# Substitutions in a minibinder against an addiction module antidote protein

The target is an addiction module antidote protein from Alphaproteobacteria.

Target sequence: MSNKIELTTFDAVEAAKDPAVQIELLNMAWEDGNSEAITHALSVIAKARGMSATAEEAGITRPALYKALSEKGNPSLSSLLGIMRALGVKADFHLA

Starting binder sequence: SIYEETKAAYGLSMLIIAALKVTIRENKASGDKKDKAMIPAYEKALKTVEEIMAALKEMLDNN

Predicted structure:
Amino acid sequence: MSNKIELTTFDAVEAAKDPAVQIELLNMAWEDGNSEAITHALSVIAKARGMSATAEEAGITRPALYKALSEKGNPSLSSLLGIMRALGVKADFHLA
Amino acid sequence: SIYEETKAAYGLSMLIIAALKVTIRENKASGDKKDKAMIPAYEKALKTVEEIMAALKEMLDNN
Repeated sequence: MSNKIELTTFDAVEAAKDPAVQIELLNMAWEDGNSEAITHALSVIAKARGMSATAEEAGITRPALYKALSEKGNPSLSSLLGIMRALGVKADFHLA
Repeated sequence: SIYEETKAAYGLSMLIIAALKVTIRENKASGDKKDKAMIPAYEKALKTVEEIMAALKEMLDNN
């Protein structure tokens, strides 16, 4: 279960707590280049680590964090990078 | 609503795909022959969920 998906049952709550899954989800979103996918992935990570704690570390209010990571959110580049820093995640690029 | 349910299903499919990719990667790195033998089944599941996600995205885009 923790390191292996059984093909009969999927536990989304447990999967969302796994750092490997969190990073894979974010990497998938980044490769797609879809801003909604990126903010969704970050919202999964932020919810798993605590929205209030993430907002505090990012230097913004909890409602502002929620709005930035919402479906229609379009955070500035500086806001996005600040949220990623608060979550302890870092982009690493390589030639495809 | 149907839109909200479709959006939730889309988000869930993304999470499932991420988890499958992690599982496949771990099984490829495993020294356990049984883990490696499961890779084709997981890869088939991954392809299926990716197709479902694409269909859900198309449904959302048509709203």

All structures and effects on binding described here come from computer prediction, and none is a laboratory measurement.

## Design 1: leucine 12 to proline

With the starting binder as the template, what does changing leucine 12 to proline in its first helix do?

Prediction: Computed binding stays about the same. Leu12 rests against the target's Phe10, whereas proline only grazes the target's His40. Elsewhere, binder Tyr10 gains a hydrogen bond and binder Lys57 a salt bridge, both to target Asp32. Proline usually strains a helix, so these additions may be offsetting a cost. The template is unchanged.

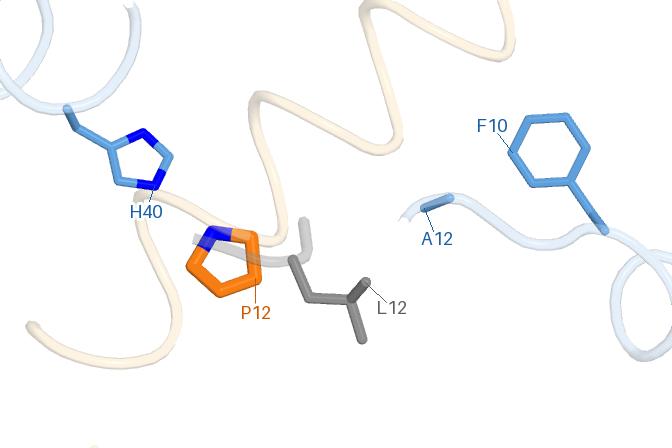
Leucine 12 to proline near target Phe10, Ala12 and His40, with the old side chain gray, the new one orange and target residues blue. Throughout, dashed lines are the polar contacts of just the one model drawn; a bond that most other predictions lack is treated as absent in the text.

## Design 2: arginine 25 to histidine

How does the binder respond to changing arginine 25 to histidine, later in the same helix?

Prediction: The calculation has no real preference. Arg25 forms a salt bridge with target Glu24, while the shorter, mostly neutral histidine finds no lasting partner. Binder Tyr10 picks up a hydrogen bond to target Asp32, and binder Glu4 comes close to the like-charged target Glu71. The template keeps arginine.

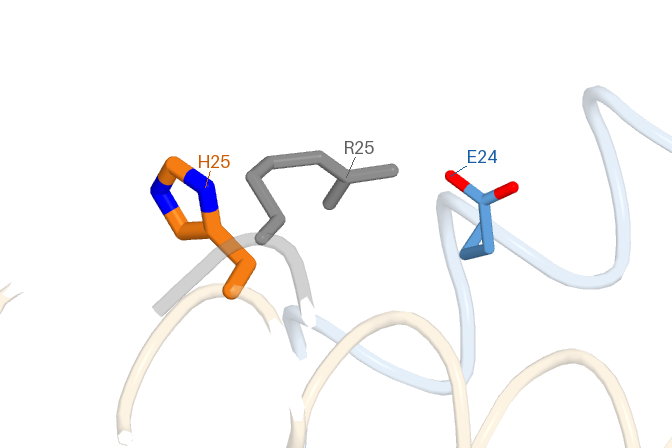
Arginine 25 to histidine, beside target Glu24.

## Design 3: leucine 15 to isoleucine

What follows from changing leucine 15 to isoleucine in the binder's first helix?

Prediction: The design is about as likely to bind, by the model. Leu15 lies against target Phe10, Ala12 and Ala16, and isoleucine retains only the Ala12 contact. A nonpolar side chain of equal size seems adequate here despite its different branching. Leucine stays in the template.

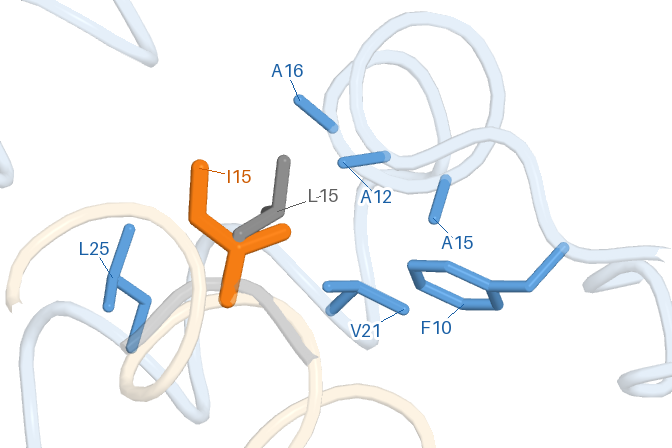
Leucine 15 to isoleucine, among target Phe10, Ala12, Ala15, Ala16, Val21 and Leu25.

## Design 4: leucine 12 to valine

What is the effect of changing the binder's leucine 12 to valine?

Prediction: There is no clear predicted gain or loss. The shorter valine gives up the contact with target Phe10 and forms no consistent replacement. Together with the proline result, this suggests that position 12 contributes little. The substitution is not carried forward.

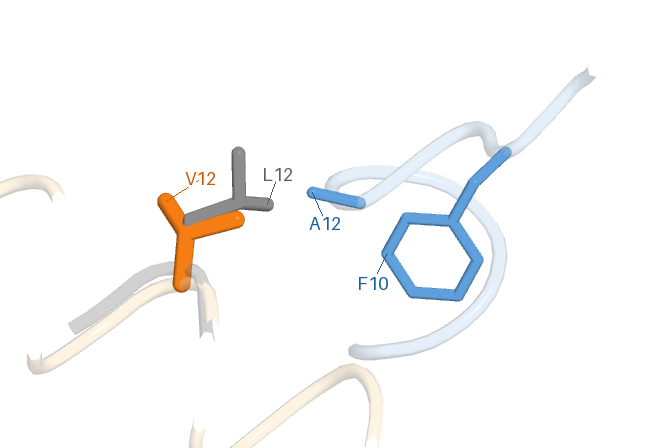
Leucine 12 to valine, near target Phe10 and Ala12.

## Design 5: arginine 25 to leucine

How does changing the binder's arginine 25 to leucine compare with the template?

Prediction: Computed binding holds roughly level. Leucine cannot form the salt bridge to target Glu24, and binder Val22 also loses touch with that residue. However, binder Lys21 now pairs with Glu24, while binder Tyr10 and Lys57 make a hydrogen bond and a salt bridge, respectively, to target Asp32. With either replacement, Arg25 appears dispensable, perhaps because other polar contacts compensate. The template stays as it is.

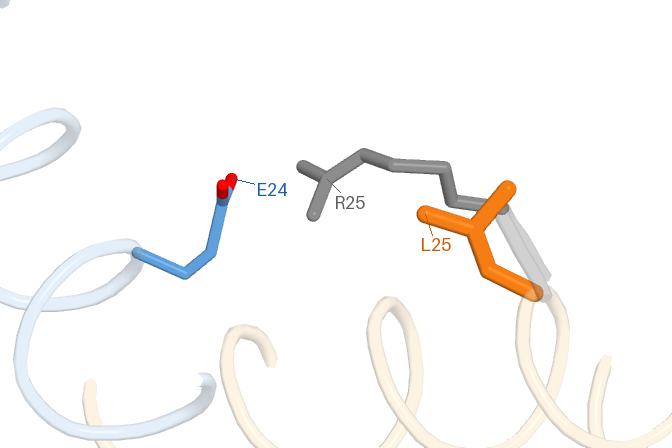
Arginine 25 to leucine, beside target Glu24.

## Design 6: methionine 53 to lysine

In the binder's second helix, what comes of changing methionine 53 to lysine?

Prediction: The substitution is favored by the calculation. Met53 has no sustained contact with the target, and lysine just brushes target Asp32. So faint a contact explains little, though a positive charge near this acidic helix may add some attraction without a fixed salt bridge. This design becomes the template.

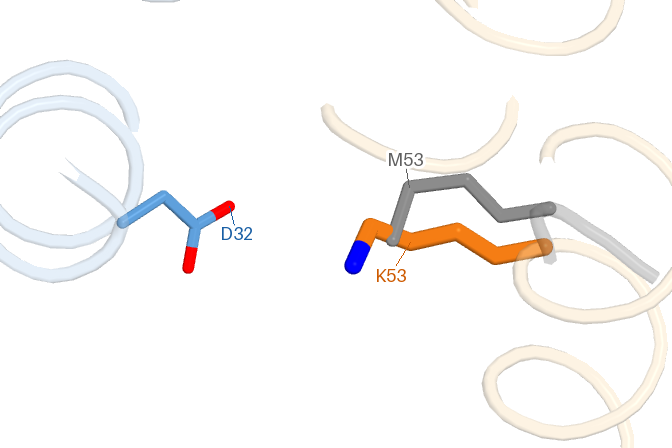
Methionine 53 to lysine, near target Asp32.

## Design 7: alanine 18 to valine

What happens on changing alanine 18 to valine, midway along the binder's first helix?

Prediction: The result is a large predicted loss. Ala18 nestles against target Glu24 and Leu25, but with valine the model cannot place the binder reliably. Alanine's methyl group lets helices approach closely, and a branched side chain probably crowds that space. The template retains alanine.

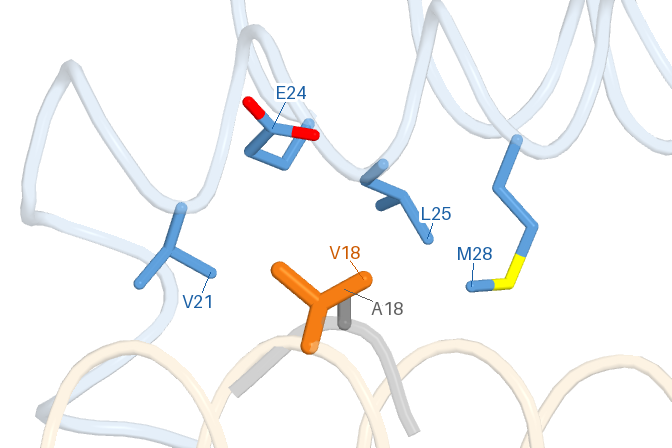
Alanine 18 to valine, facing target Val21, Glu24, Leu25 and Met28.

## Design 8: isoleucine 16 to threonine

Does changing isoleucine 16 to threonine in the binder's first helix alter the picture?

Prediction: Computed binding hardly moves. Ile16 leans on Phe10 in a target loop, and the smaller, more polar threonine lets that contact lapse. Like Leu12, Ile16 seems to make a contact with Phe10 that can be spared on its own. The template keeps isoleucine.

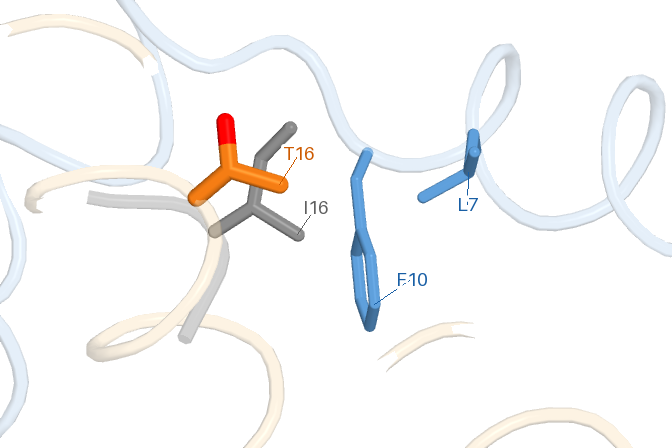
Isoleucine 16 to threonine, near target Leu7 and Phe10.

## Design 9: alanine 18 to tyrosine

How does the binder fare on changing alanine 18 to tyrosine?

Prediction: It is far less likely to bind, by the model. The close fit of alanine against target Glu24 and Leu25 gives way to an uncertain docking arrangement, so no new contacts can be assigned. An aromatic ring is presumably too bulky for this spot. The substitution is dropped.

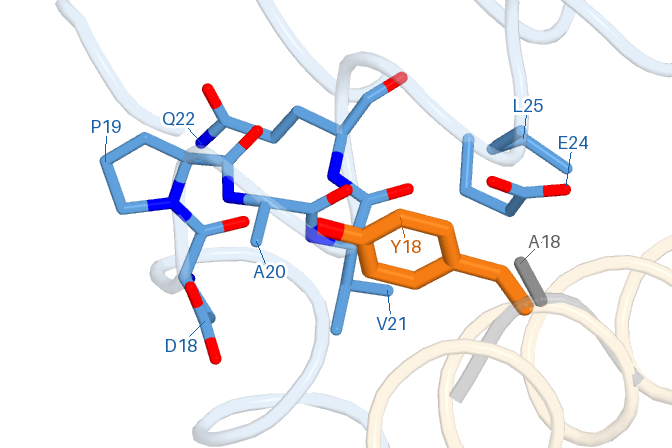
Alanine 18 to tyrosine, with the variant laid onto the earlier design's pose near target Asp18, Pro19, Ala20, Val21, Gln22, Glu24 and Leu25.

## Design 10: lysine 21 to phenylalanine

What results from changing lysine 21 to phenylalanine in the binder's first helix?

Prediction: The calculation strongly disfavors it. Both side chains lie against target Glu24, so the contacts alone do not account for the result. One possibility is that a flexible, positive side chain suits this acidic neighbor much better than a rigid, uncharged ring. Lys21 remains in the template.

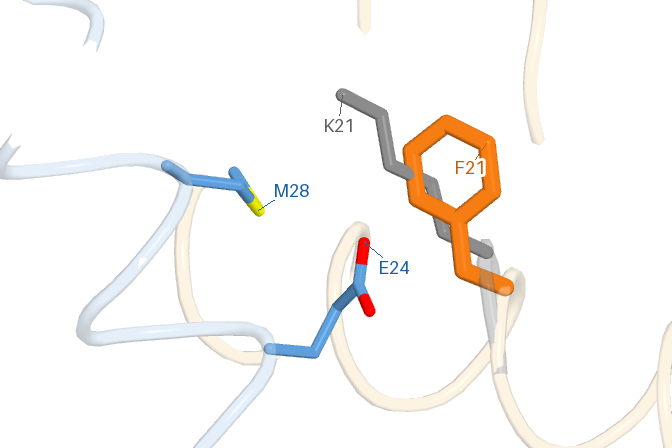
Lysine 21 to phenylalanine, beside target Glu24 and Met28.

## Design 11: alanine 18 to leucine

Where does changing the binder's alanine 18 to leucine lead?

Prediction: Computed binding goes down sharply. Alanine's contacts with target Glu24 and Leu25 are replaced by a complex the model is unsure of. Leucine is comfortable in helices and branches farther out than valine, so size is the likeliest problem shared by all three replacements. The template again keeps Ala18.

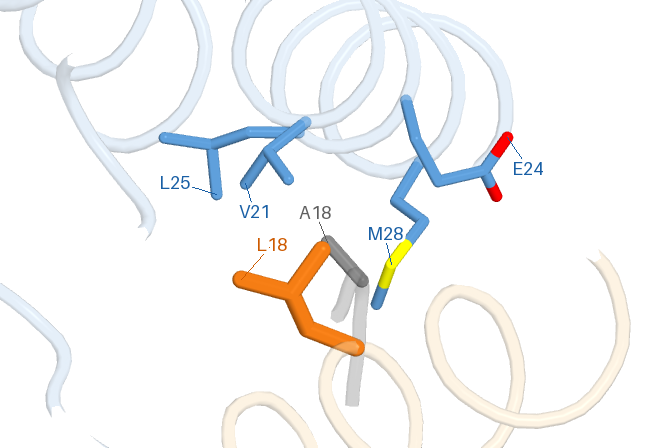
Alanine 18 to leucine, facing target Val21, Glu24, Leu25 and Met28.

## Design 12: leucine 15 to alanine

What does changing the binder's leucine 15 to alanine bring?

Prediction: It brings a predicted loss. Leucine reaches target Phe10, Ala12 and Ala16, whereas alanine only skims target Leu25. Since isoleucine is tolerated, this position seems to need nonpolar bulk more than an exact shape, and a methyl group probably leaves the space underfilled. The template is unchanged.

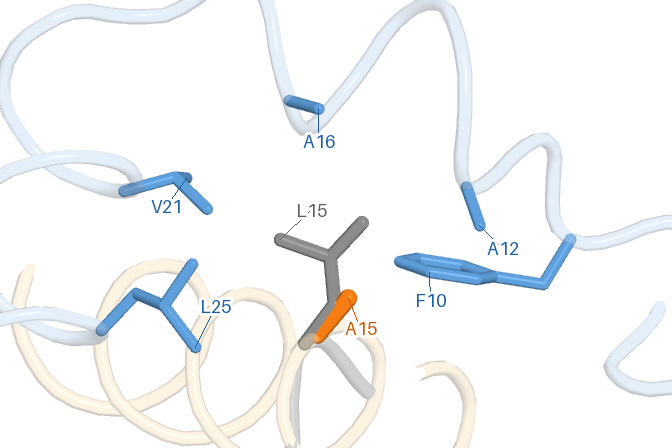
Leucine 15 to alanine, among target Phe10, Ala12, Ala16, Val21 and Leu25.

## Design 13: glutamate 26 to arginine

Toward the end of the binder's first helix, what does changing glutamate 26 to arginine do?

Prediction: Computed binding goes up. Glu26 has no regular partner on the target, but arginine forms a salt bridge with Asp18 in a target loop. Reversing the charge plausibly helps both by creating this pair and by removing a negative group from an acidic neighborhood. The design, with Lys53 and Arg26, becomes the template.

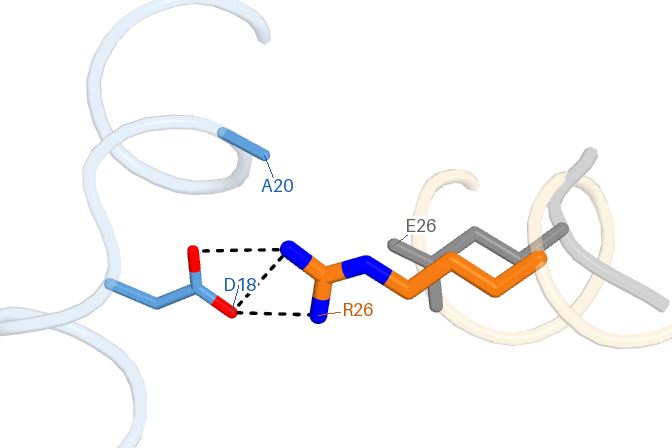
Glutamate 26 to arginine, near target Asp18 and Ala20.

## Design 14: glutamate 4 to methionine

Near the start of the binder's first helix, what is the effect of changing glutamate 4 to methionine?

Prediction: The calculation rates the two about equally. Glu4 makes only glancing contact with target Glu71, while methionine settles against it. Removing a like charge sounds helpful, but a nonpolar contact with a charged loop residue may be worth little. The substitution is not kept.

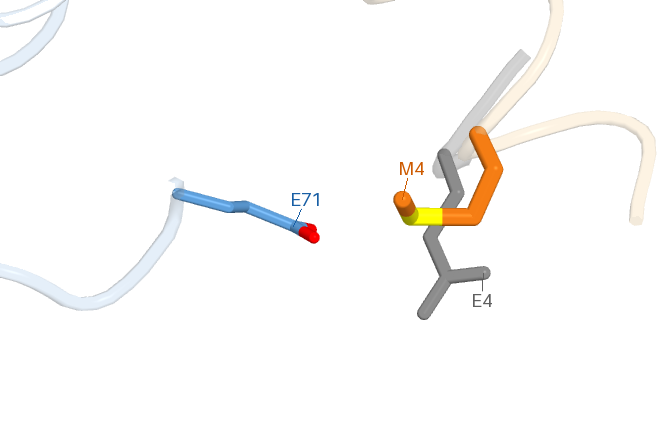
Glutamate 4 to methionine, beside target Glu71.

## Design 15: glycine 11 to tyrosine

What follows from changing glycine 11 to tyrosine in the binder's first helix?

Prediction: The design is more likely to bind, by the model. Glycine, with no side chain, scarcely reaches target His40, whereas tyrosine lies against both Ala37 and His40 on a target helix. The ring appears to fill unused space, and replacing glycine may also steady the binder's helix. Tyr11 joins Arg26 and Lys53 in the template.

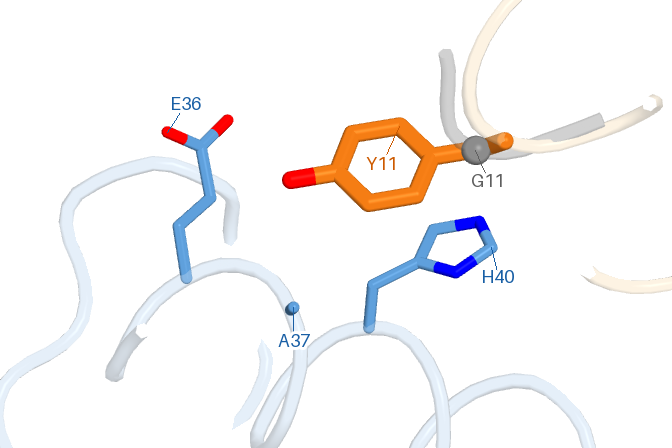
Glycine 11 to tyrosine, facing target Glu36, Ala37 and His40.

## Design 16: aspartate 35 to asparagine

How does changing aspartate 35 to asparagine in the binder's second helix turn out?

Prediction: Computed binding is essentially unchanged. Neither side chain keeps up a contact with the target, so removing the charge presumably matters little to the interface. The template keeps aspartate.

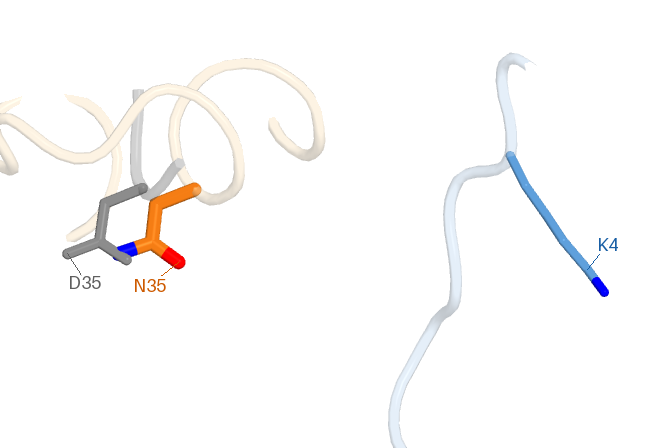
Aspartate 35 to asparagine, near target Lys4.

## Design 17: arginine 26 to proline

What comes of changing the binder's arginine 26 to proline?

Prediction: A large predicted loss follows. The salt bridge to target Asp18 disappears and proline finds no partner, although binder Lys21 gains a salt bridge to target Glu24. Proline also lacks the backbone hydrogen that helices use for hydrogen bonding, so local distortion may add to the cost, even though position 12 tolerates it. Arg26 stays in the template.

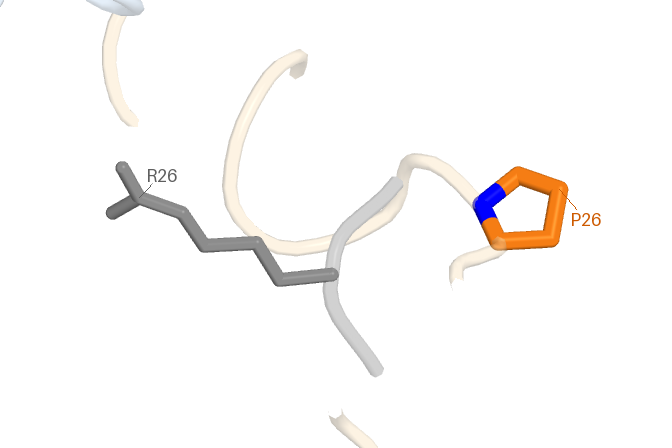
Arginine 26 to proline, with the old binder laid onto the new pose and no target residue close enough to be drawn.

## The resulting binder

Design 15 is the best overall, combining methionine 53 to lysine, glutamate 26 to arginine and glycine 11 to tyrosine. It shows a large predicted gain over the starting binder, and the model is confident in its interface.

Final binder sequence: SIYEETKAAYYLSMLIIAALKVTIRRNKASGDKKDKAMIPAYEKALKTVEEIKAALKEMLDNN

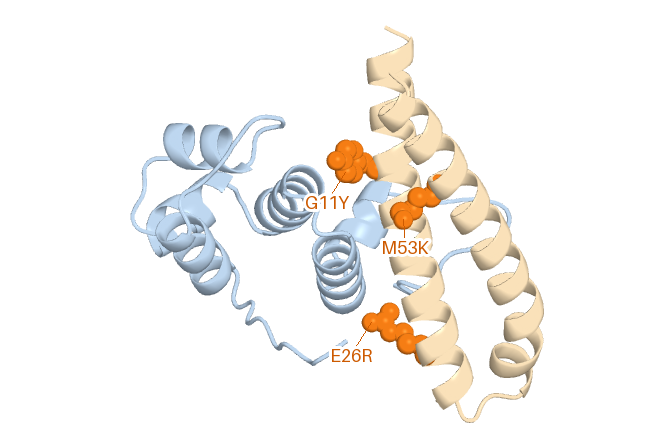
The whole final complex, with the target pale blue, the binder pale orange and the side chains that differ from the start as orange spheres.

## What this target wants from a binder

The predictions favor a helix with a closely fitted, largely nonpolar center. Binder Met14, Ile17, Ala18, Ala19 and Val22 cover the target stretch from Ala20 to Ala29. Of these, only position 18 is varied, and it needs to stay small. Position 15 instead needs a bulky aliphatic side chain near target Ala12, and position 11 benefits from tyrosine against target Ala37 and His40. Binder Thr23 and Tyr42 extend the interface to target Ile5, though neither is varied.

Around this center, the calculation favors positive side chains near the target's acidic residues: Arg26 at Asp18, Lys21 beside Glu24 and, for less certain reasons, Lys53. Binder Lys7 also pairs with target Glu36 and Glu71, and binder Tyr10 hydrogen-bonds to target Asp32. Positions 4, 12, 16, 25 and 35 tolerate the substitutions tried.

The predictions argue against enlarging Ala18, trimming Leu15 to alanine, or placing phenylalanine at position 21 or proline at position 26.